# Side-chain edits to an antibody Fv designed against a LuxR family regulator

The starting design was an antibody Fv placed against a LuxR family transcriptional regulator from the Terrabacteria group. All structures and effects on binding were computed, and nothing was measured.

Target sequence: MGAAGFEAVAAASPATPTAPEPSLRDTLEARCAEVSAARSLSPREAEVLVYLARGFTPAYIAKSLVLSISTVRTHVRNIYRKLNVNKREELLHLIDEE

Starting design: VH: QVQLKESGPGLVAPSQSLSITCTVSGFSLKYNSVHWVRQPPGKGLEWLGIITSFGRTAYDSALMSRLSISKDNSKSQVFLKMNSLQSTDTAMYYCASDNIEYMLYIGYWGQGTLVTVSA VL: DVLMTQTPLSLPVSLGDQASISCRSSQILVEDDEDIALEWYLQKPGQSPKLLIYKVSNRFSGVPDRFSGSGSGTDFTLKISGVEAEDLGVYYCFQFFNGVFTFGGGTQLEIK

Predicted structure:
């Protein structure tokens, strides 16, 4: 009998090793909103920041927001410039501190 | 438990409008996107459109003049409207969320609601 | 628009066979070295579709390792080693690139 995993009981969510809790998503969005306001991000940059902080790649940010990847890359560059950071680790640190 | 459930009119006359409501539970429309997909009887899946967590919409280019997607986050509902129905719009209509945990792919589907367009 | 062409439309197999399903896009689905948003779904009779593979080759949690995805550029393949009865149904590729979502036309996997 084949693995029944993809036939899993409808009530069970697929097992994933790193899914974030919903309360962490609320916290992250609130912190991103504070940073966005403090650093004068545009509305689209503020949306991109939420996904960037979650670790989405530009291709998947583009998928999530239904944008072109070049548009997302432009927003990511602008975000890094406005936050005065050079690495994702620095961006995450800044979000946690504010 | 994540659930999506479509509620539609069943039978619709040609040239009329279709309205389908997707009621969701187990996740928030504030943070997750919802796709609309249809499947004509005996045929393949056809992507219709999406509403993102931030409320942006996009539609299949061939159908965009007839489609509208909206939502009410507080009621946990997503709405599909399609105008000027013809018999070729007869299909099972699904709403489907992204994968709630990772938001990378379609993870959860409703059971679908059949809409038949017949004189 | 991005067209996704699946072949074959119908794939009859015997249990235990290897199956190979192709999905070809009308244009390259990636810029540079970015991720390719190309997924495979299985729809069993009377059921809603279920995710098998995301990002070309990543098996979703709980999907058996007899399923493997590969491809680049415009050509993508789903392979099933040792087909089992529970694998029967219609397989769809699904892509997102540059604002456009597209399903392939589907491939029906069925017993000879």
């Amino acid at each position: 009998m084949g693995a029944a995993g993809f036939e899993a009981v409808a009530a069970a969510s697929p097992a994933t090793p790193t899914a974030p809790e919903p309360s962490l998503r609320d916290t992250l969005e609130a912190r991103c909103a504070e940073v966005s306001a403090a650093r004068s991000l545009s509305p689209r940059e503020a949306e991109v920041l939420v996904y960037l902080a979650r670790g989405f790649t530009p291709a998947y940010i583009a998928k999530s927001l239904v944008l072109s990847i070049s548009t997302v890359r432009t927003h990511v560059r602008n975000i890094y410039r406005k936050l005065n950071v050079n690495k994702r680790e620095e961006l995450l640190h800044l979000i946690d501190e504010e | 438990q994540v659930q999506l459930k479509e509620s539609g009119p069943g039978l619709v006359a040609p040239s009329q409008s279709l309205s389908i409501t997707c009621t969701v539970s187990g996740f928030s429309l504030k943070y997750n996107s919802v796709h609309w997909v249809r499947q004509p009887p005996g045929k393949g899946l056809e992507w219709l459109g999406i509403i993102t967590s931030f409320g942006r919409t996009a539609y299949d280019s061939a159908l965009m003049s007839r489609l509208s997607i909206s939502k009410d986050n507080s009621k946990s509902q997503v709405f599909l409207k399609m105008n000027s129905l013809q018999s070729t719009d007869t299909a099972m209509y699904y709403c489907a969320s992204d994968n709630i945990e990772y938001m990378l792919y379609i993870g959860y589907w409703g059971q679908g609601t059949l809409v038949t367009v017949s004189a | 628009d991005v067209l996704m062409t699946q072949t074959p439309l119908s794939l009859p197999v015997s249990l235990g066979d290897q199956a190979s399903i192709s999905c070809r896009s009308s244009q390259i689905l990636v810029e540079d070295d970015e991720d390719i948003a190309l997924e495979w779904y299985l729809q069993k009779p009377g059921q809603s579709p279920k995710l098998l593979i995301y990002k070309v080759s990543n098996r979703f949690s709980g999907v058996p390792d007899r399923f493997s995805g590969s491809g680049s550029g415009t050509d993508f393949t789903l392979k099933i080693s040792g087909v089992e009865a529970e694998d029967l149904g219609v397989y769809y590729c699904f892509q997102f690139f540059n604002g456009v979502f597209t399903f392939g036309g589907g491939t029906q996997l069925e017993i000879k």

The prefixes H: and L: mark the binder's heavy and light chains, and unprefixed residues belong to the target. Numbering is sequential along each chain.

CDR-H1 met the helix bearing R25 and E29, CDR-H2 covered E47, L65 and V66, and CDR-H3 reached R54, F56 and Y60. Acidic CDR-L1 residues paired with R73, while CDR-L3 rested on K63 and V66. Each step edited the parent sequence, the best design up to that point.

## 1. H:N32D + L:F96H

H:N32 in CDR-H1 hydrogen-bonded to R25, and L:F96 in CDR-L3 lay against A62, K63 and V66. There was reason to expect much weaker binding from this pair. No reliable pose emerged. Histidine may have suited the largely nonpolar patch poorly, but the edits were not tested separately.

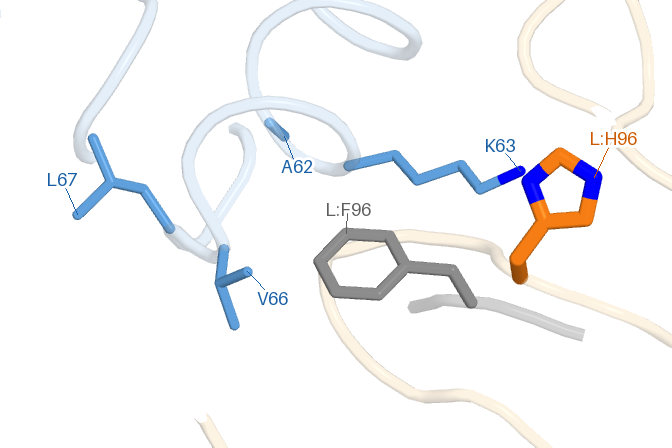
L:F96H beside A62, K63, V66 and L67, with the old side chain gray, the new one orange and target residues blue. In every panel, a dashed line is a polar contact in that particular model; some don't hold up in repeat predictions, and the text doesn't count them.

## 2. H:F54L + L:F101Y

H:F54 in CDR-H2 contacted E47 and L65, and L:F101 in CDR-L3 contacted K63 and V66. In this binder, the edits sharply reduced predicted binding. The pose shifted, leucine lost L65, and tyrosine lost V66 while hydrogen-bonding to the K63 backbone. Either loss of hydrophobic contact could have contributed.

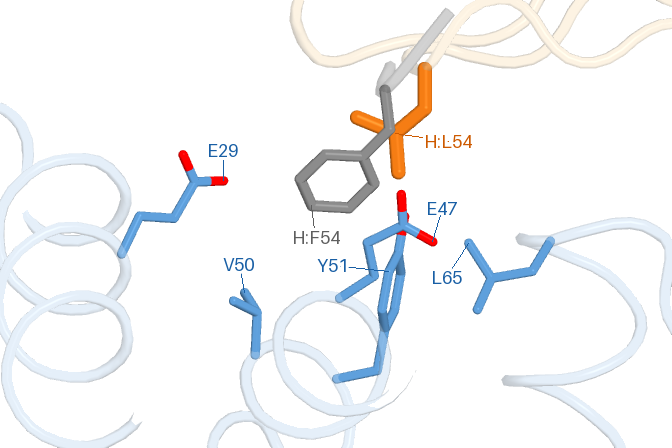
H:F54L near E29, E47, V50, Y51 and L65.

## 3. L:K55Q

L:K55 in CDR-L2 rested against Y60. For predicted binding, the edit was detrimental. Glutamine kept that contact and added a hydrogen bond to Y60, but the pose moved, separating L:E34 from P58 and L:D35 from Y60. The new bond apparently did not repay those losses.

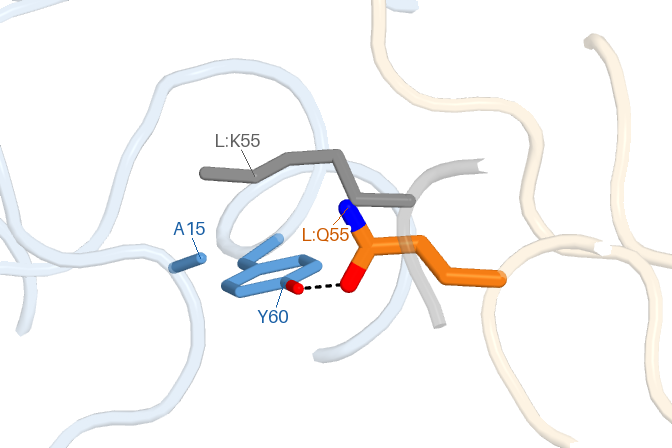
L:K55Q near A15 and Y60.

## 4. H:F54W

This step enlarged the ring that contacted E47 and L65. According to the model, tryptophan hurt binding. It kept both partners and reached R44, but H:Y31 no longer packed against D26. The extra bulk may have disturbed the neighboring loop.

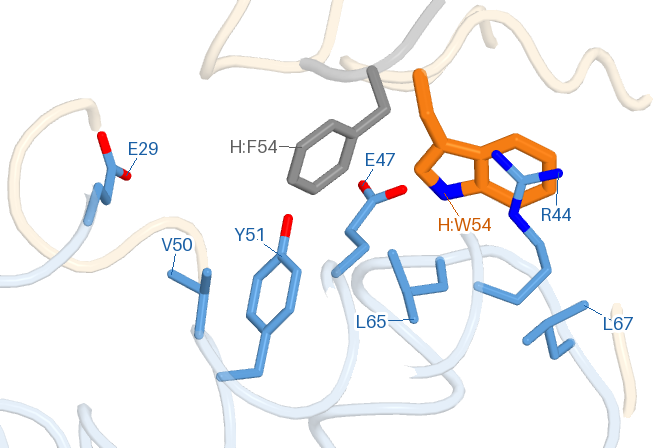
H:F54W among R44, E47, V50, Y51 and L65.

## 5. L:G99W

L:G99 in CDR-L3 only grazed V66 and L67. Predicted affinity after the edit stood far below that of the parent sequence. The complex could not be modelled reliably. The loop probably lacked room for an indole or needed glycine's backbone freedom.

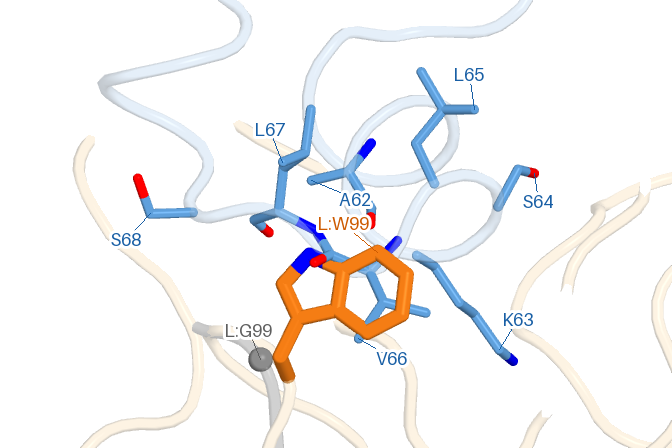
L:G99W laid onto the earlier design's pose, beside target residues A62 to S68.

## 6. H:T52N + H:Y108K

H:T52 in CDR-H2 sat against L65, and H:Y108 in CDR-H3 brushed P14. The pair was expected to weaken binding greatly. No dependable pose was found. Asparagine may have matched L65 less well than threonine with its methyl group, although the lysine could also have been responsible.

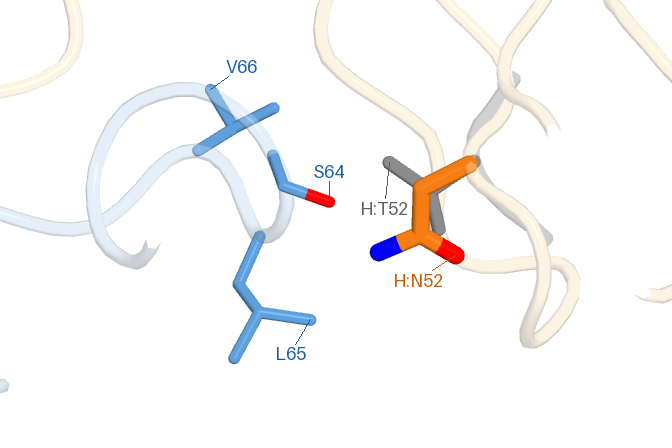
H:T52N beside S64, L65 and V66.

## 7. H:Y31S + H:N32H

In CDR-H1, H:Y31 lay across R25, D26 and E29 and hydrogen-bonded to D26, while H:N32 bonded to R25. Together, the edits boosted predicted binding, and the variant became the parent sequence. Histidine kept the R25 bond, whereas serine only skimmed E29 and Y51. Less bulk may have eased the fit against the helix, but neither edit could be credited alone.

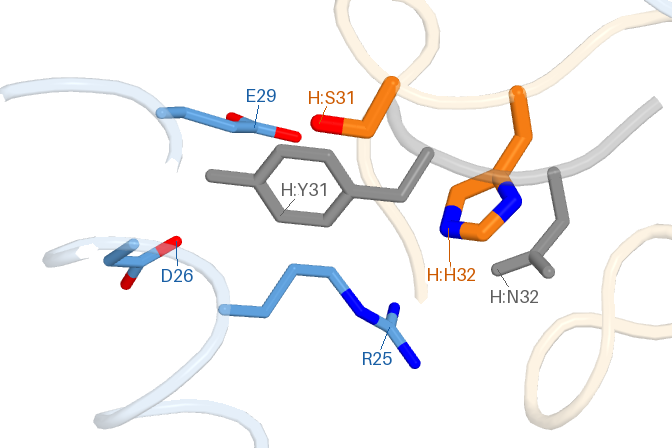
H:Y31S + H:N32H facing R25, D26 and E29.

## 8. H:R56V

H:R56 in CDR-H2 formed a salt bridge with E47, hydrogen-bonded to the L65 backbone and lay against the like-charged R44. For modelled binding, valine was highly detrimental. The variant had no reliable pose. A short nonpolar side chain could make neither polar interaction, which probably outweighed any relief from repulsion by R44.

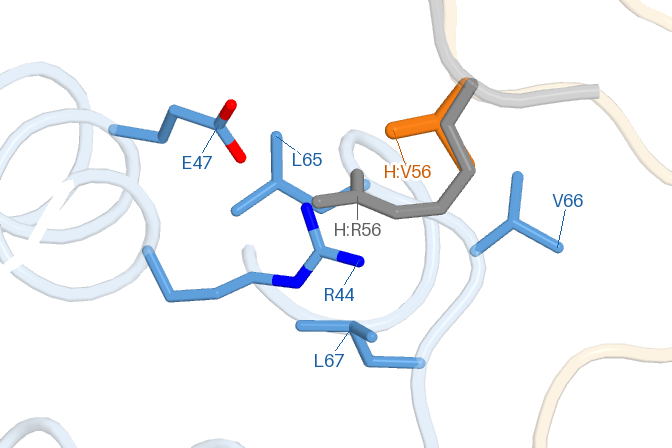
H:R56V laid onto the earlier design's pose, near R44, E47, L65 and V66.

## 9. H:Y102D

H:Y102 in CDR-H3 contacted A19. The model indicated that aspartate helped binding, and this variant became the parent sequence. The pose shifted, H:D102 just reached F56, and H:M103 exchanged Y51 for R25. Negative charge may have suited a loop facing R25 and R54, but no direct contact explained the gain.

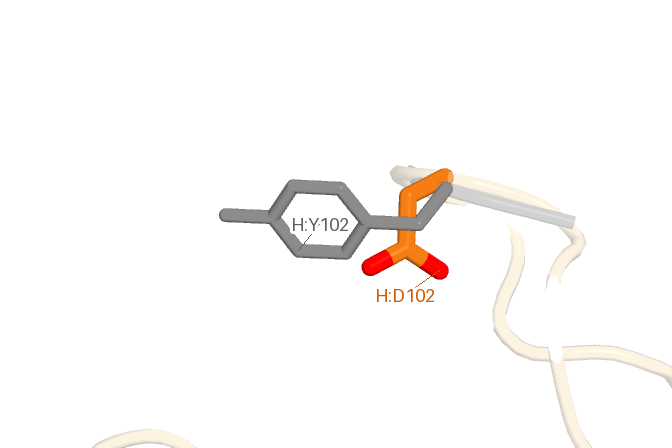
H:Y102D, with the old binder laid onto the new pose and no target residue close enough to draw.

## 10. H:N99K + H:D102E

In CDR-H3, H:N99 had no persistent target contact and H:D102 grazed F56. Computed affinity after these edits fell far below that of the parent sequence. Neither new side chain engaged the target steadily. The binder moved, losing the H:T52 contact with L65 and hydrogen bonds from H:S31 to E29 and H:S53 to Y51, which suggested an indirect effect.

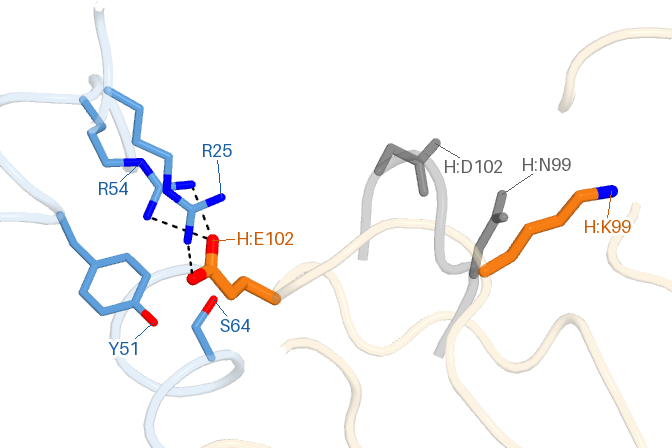
H:N99K + H:D102E near R25, Y51, R54 and S64, with the old binder laid onto the new pose.

## 11. H:N99K + H:Y105N

H:N99 had no steady partner, and H:Y105, also in CDR-H3, lightly touched K63. There was reason to expect far weaker binding. Lysine reached V9, while asparagine made no lasting contact. In the shifted pose, H:E101 gained a salt bridge with R25, but H:I100 and H:M103 lost their hold on that arginine, apparently a poor exchange.

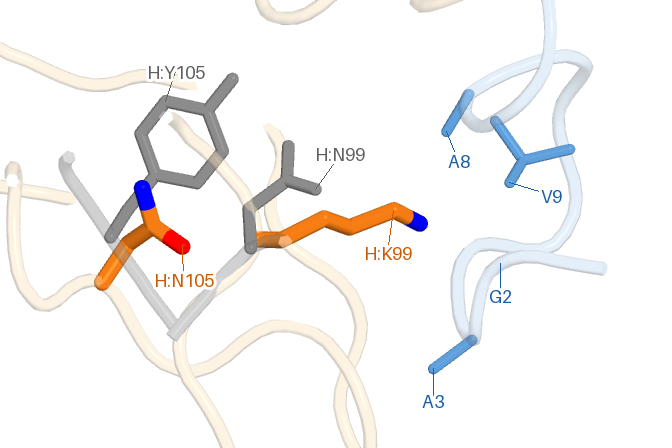
H:N99K + H:Y105N near G2, A3, A8 and V9, with the old binder laid onto the new pose.

## 12. H:N99K

Here H:N99, which lacked a steady target contact, was changed alone. The edit greatly reduced predicted binding. Lysine found no stable partner, and the pose moved, breaking the H:S31 bond to E29 and the H:S53 and H:F54 contacts with Y51. A long cation may have unsettled CDR-H3 near the target's arginines, and this could have accounted for steps 10 and 11.

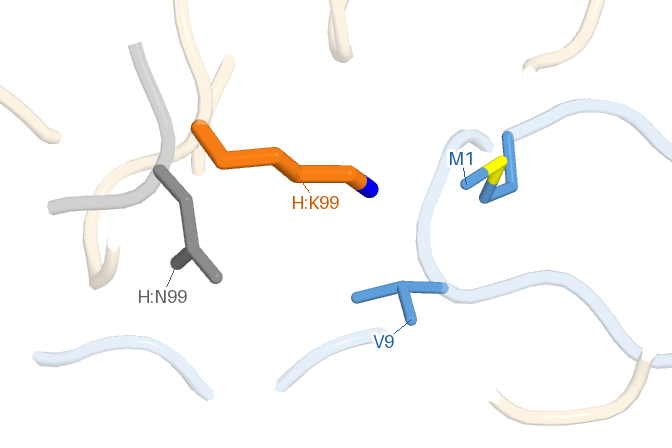
H:N99K near M1 and V9.

## 13. H:K30T

H:K30 in CDR-H1 made no lasting target contact. For predicted binding, the edit was about neutral, and it was not carried forward. Threonine also stayed clear of the target, consistent with a position outside the interface.

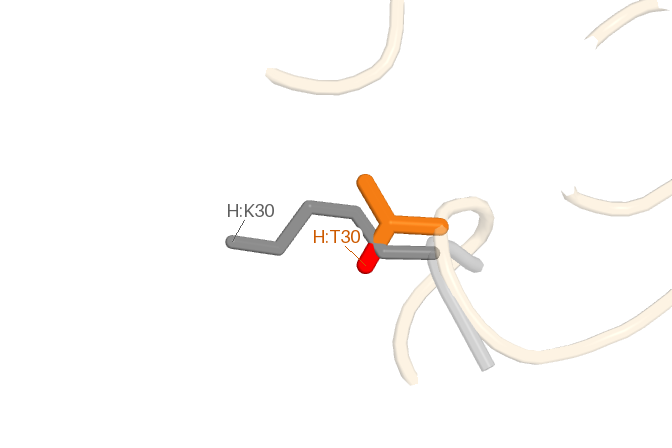
H:K30T, with no target residue close enough to draw.

## 14. H:I100S + H:D102E

In CDR-H3, the H:I100 backbone hydrogen-bonded to R25, and H:D102 brushed F56. In the model, this pair hurt binding severely. Serine added hydrogen bonds to R25 and R54, and glutamate still grazed F56. However, the pose shifted and H:M103 left both arginines, suggesting that its packing mattered more than the added bonds.

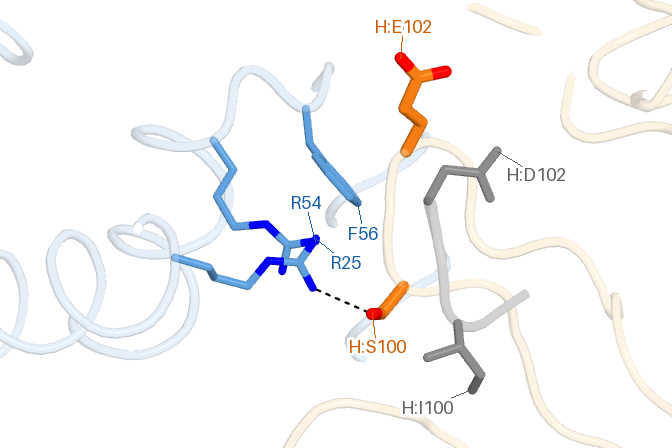
H:I100S + H:D102E near R25, R54 and F56, with the old binder laid onto the new pose.

## 15. H:K30T + H:G107V

H:K30 had no steady partner, and H:G107 in CDR-H3 skimmed A12. Expected affinity stood far below that of the parent sequence. Threonine remained unengaged, and valine grazed A10 in a shifted pose. Since H:K30T alone was neutral, valine was the likely cause, perhaps because its branching strained the loop.

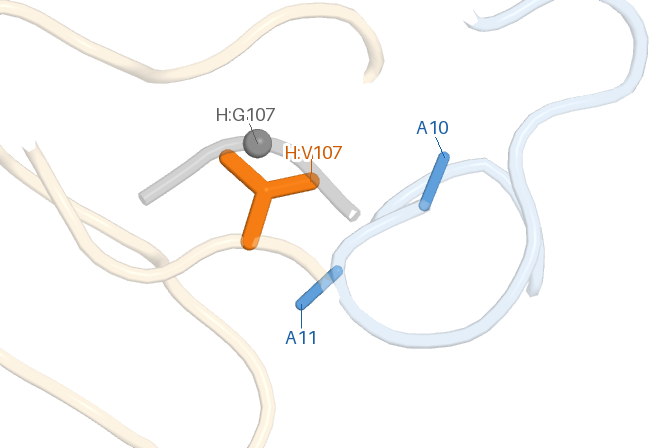
H:G107V near A10 and A11.

## 16. H:M103E

H:M103 in CDR-H3 lay against R25, R54 and F56. Glutamate was expected to make binding much weaker. It paired with neither arginine and only brushed Y60, while the displaced binder lost hydrogen bonds to R25, E29 and Y51. The site seemed to need flexible nonpolar packing despite the surrounding positive charge.

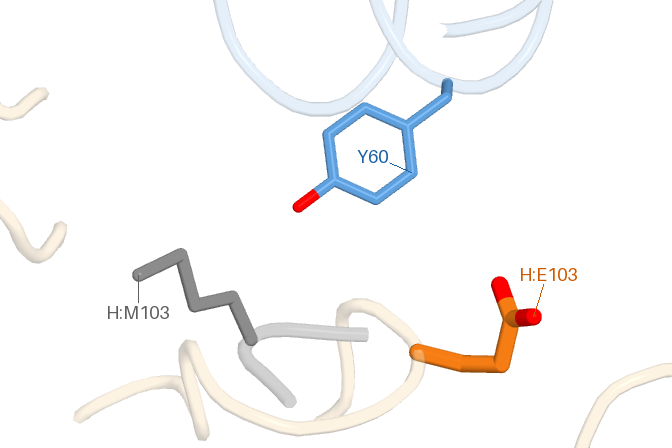
H:M103E near Y60, with the old binder laid onto the new pose.

## 17. H:N99K + L:A37D

H:N99 lacked a steady contact, and L:A37 in CDR-L1 rested on Y60. The pair left predicted binding essentially unaltered, and the parent sequence was retained. In a shifted pose, lysine sat near the like charges of R25 and R54, while salt bridges joined L:D37 to K63 and H:D102 to R54. Given step 12, L:A37D apparently offset the lysine's cost, although it was never tested alone.

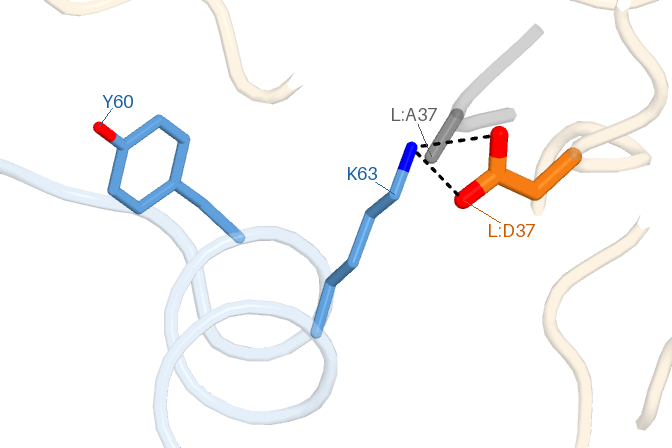
L:A37D beside Y60 and K63.

## 18. H:S53V + H:N99K

H:S53 in CDR-H2 hydrogen-bonded to Y51, and H:N99 had no lasting partner. For computed binding, the combination was strongly detrimental. Valine, lacking a hydroxyl, only grazed Y51, and lysine stayed unengaged. The pose moved and contacts with R25 and E29 were lost. Because H:N99K alone also caused a large drop, valine's share was unclear.

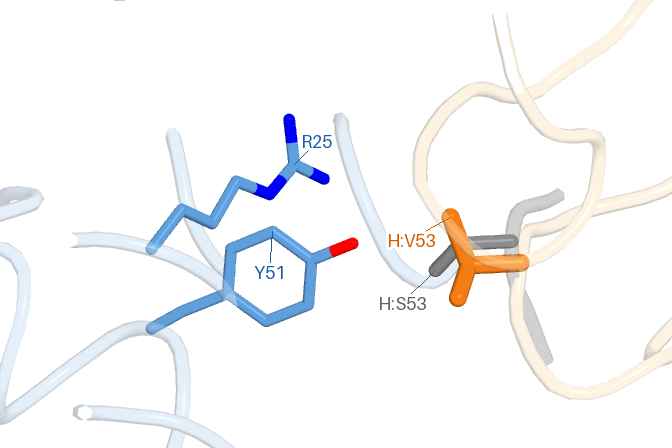
H:S53V near R25 and Y51.

## What the target asks of a binder

The best design came from step 9 and carried H:Y31S + H:N32H + H:Y102D. It had a confidently modelled interface and was predicted to bind far better than the starting design.

Final design: VH: QVQLKESGPGLVAPSQSLSITCTVSGFSLKSHSVHWVRQPPGKGLEWLGIITSFGRTAYDSALMSRLSISKDNSKSQVFLKMNSLQSTDTAMYYCASDNIEDMLYIGYWGQGTLVTVSA VL: DVLMTQTPLSLPVSLGDQASISCRSSQILVEDDEDIALEWYLQKPGQSPKLLIYKVSNRFSGVPDRFSGSGSGTDFTLKISGVEAEDLGVYYCFQFFNGVFTFGGGTQLEIK

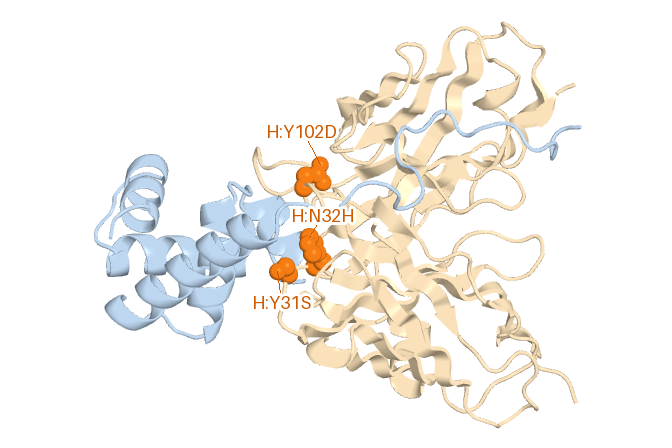
The final complex, with the target pale blue, the binder pale orange and side chains that differ from the start as orange spheres.

The predictions favored small polar H:S31 together with H:H32 against E29 and R25, and aspartate over tyrosine at H:102. They also favored methionine at H:103 against R25, R54 and F56, phenylalanine at H:54 against E47, V50, Y51 and L65, and arginine at H:56 reaching the L65 and V66 backbone.

Nonpolar H:L104, L:F96 and L:F101 covered the surface from F56 to V66, with L:K55 against Y60. Acidic L:E31, L:D32 and L:E34 paired with R73, and L:E39 with K63. Apart from L:K55, these positions were not varied individually.

The predictions argued against bulk at L:G99 and probably H:G107, tryptophan at H:54, glutamate at H:103 and uncompensated lysine at H:99. They also disfavored hydrogen bonds gained at the expense of existing packing.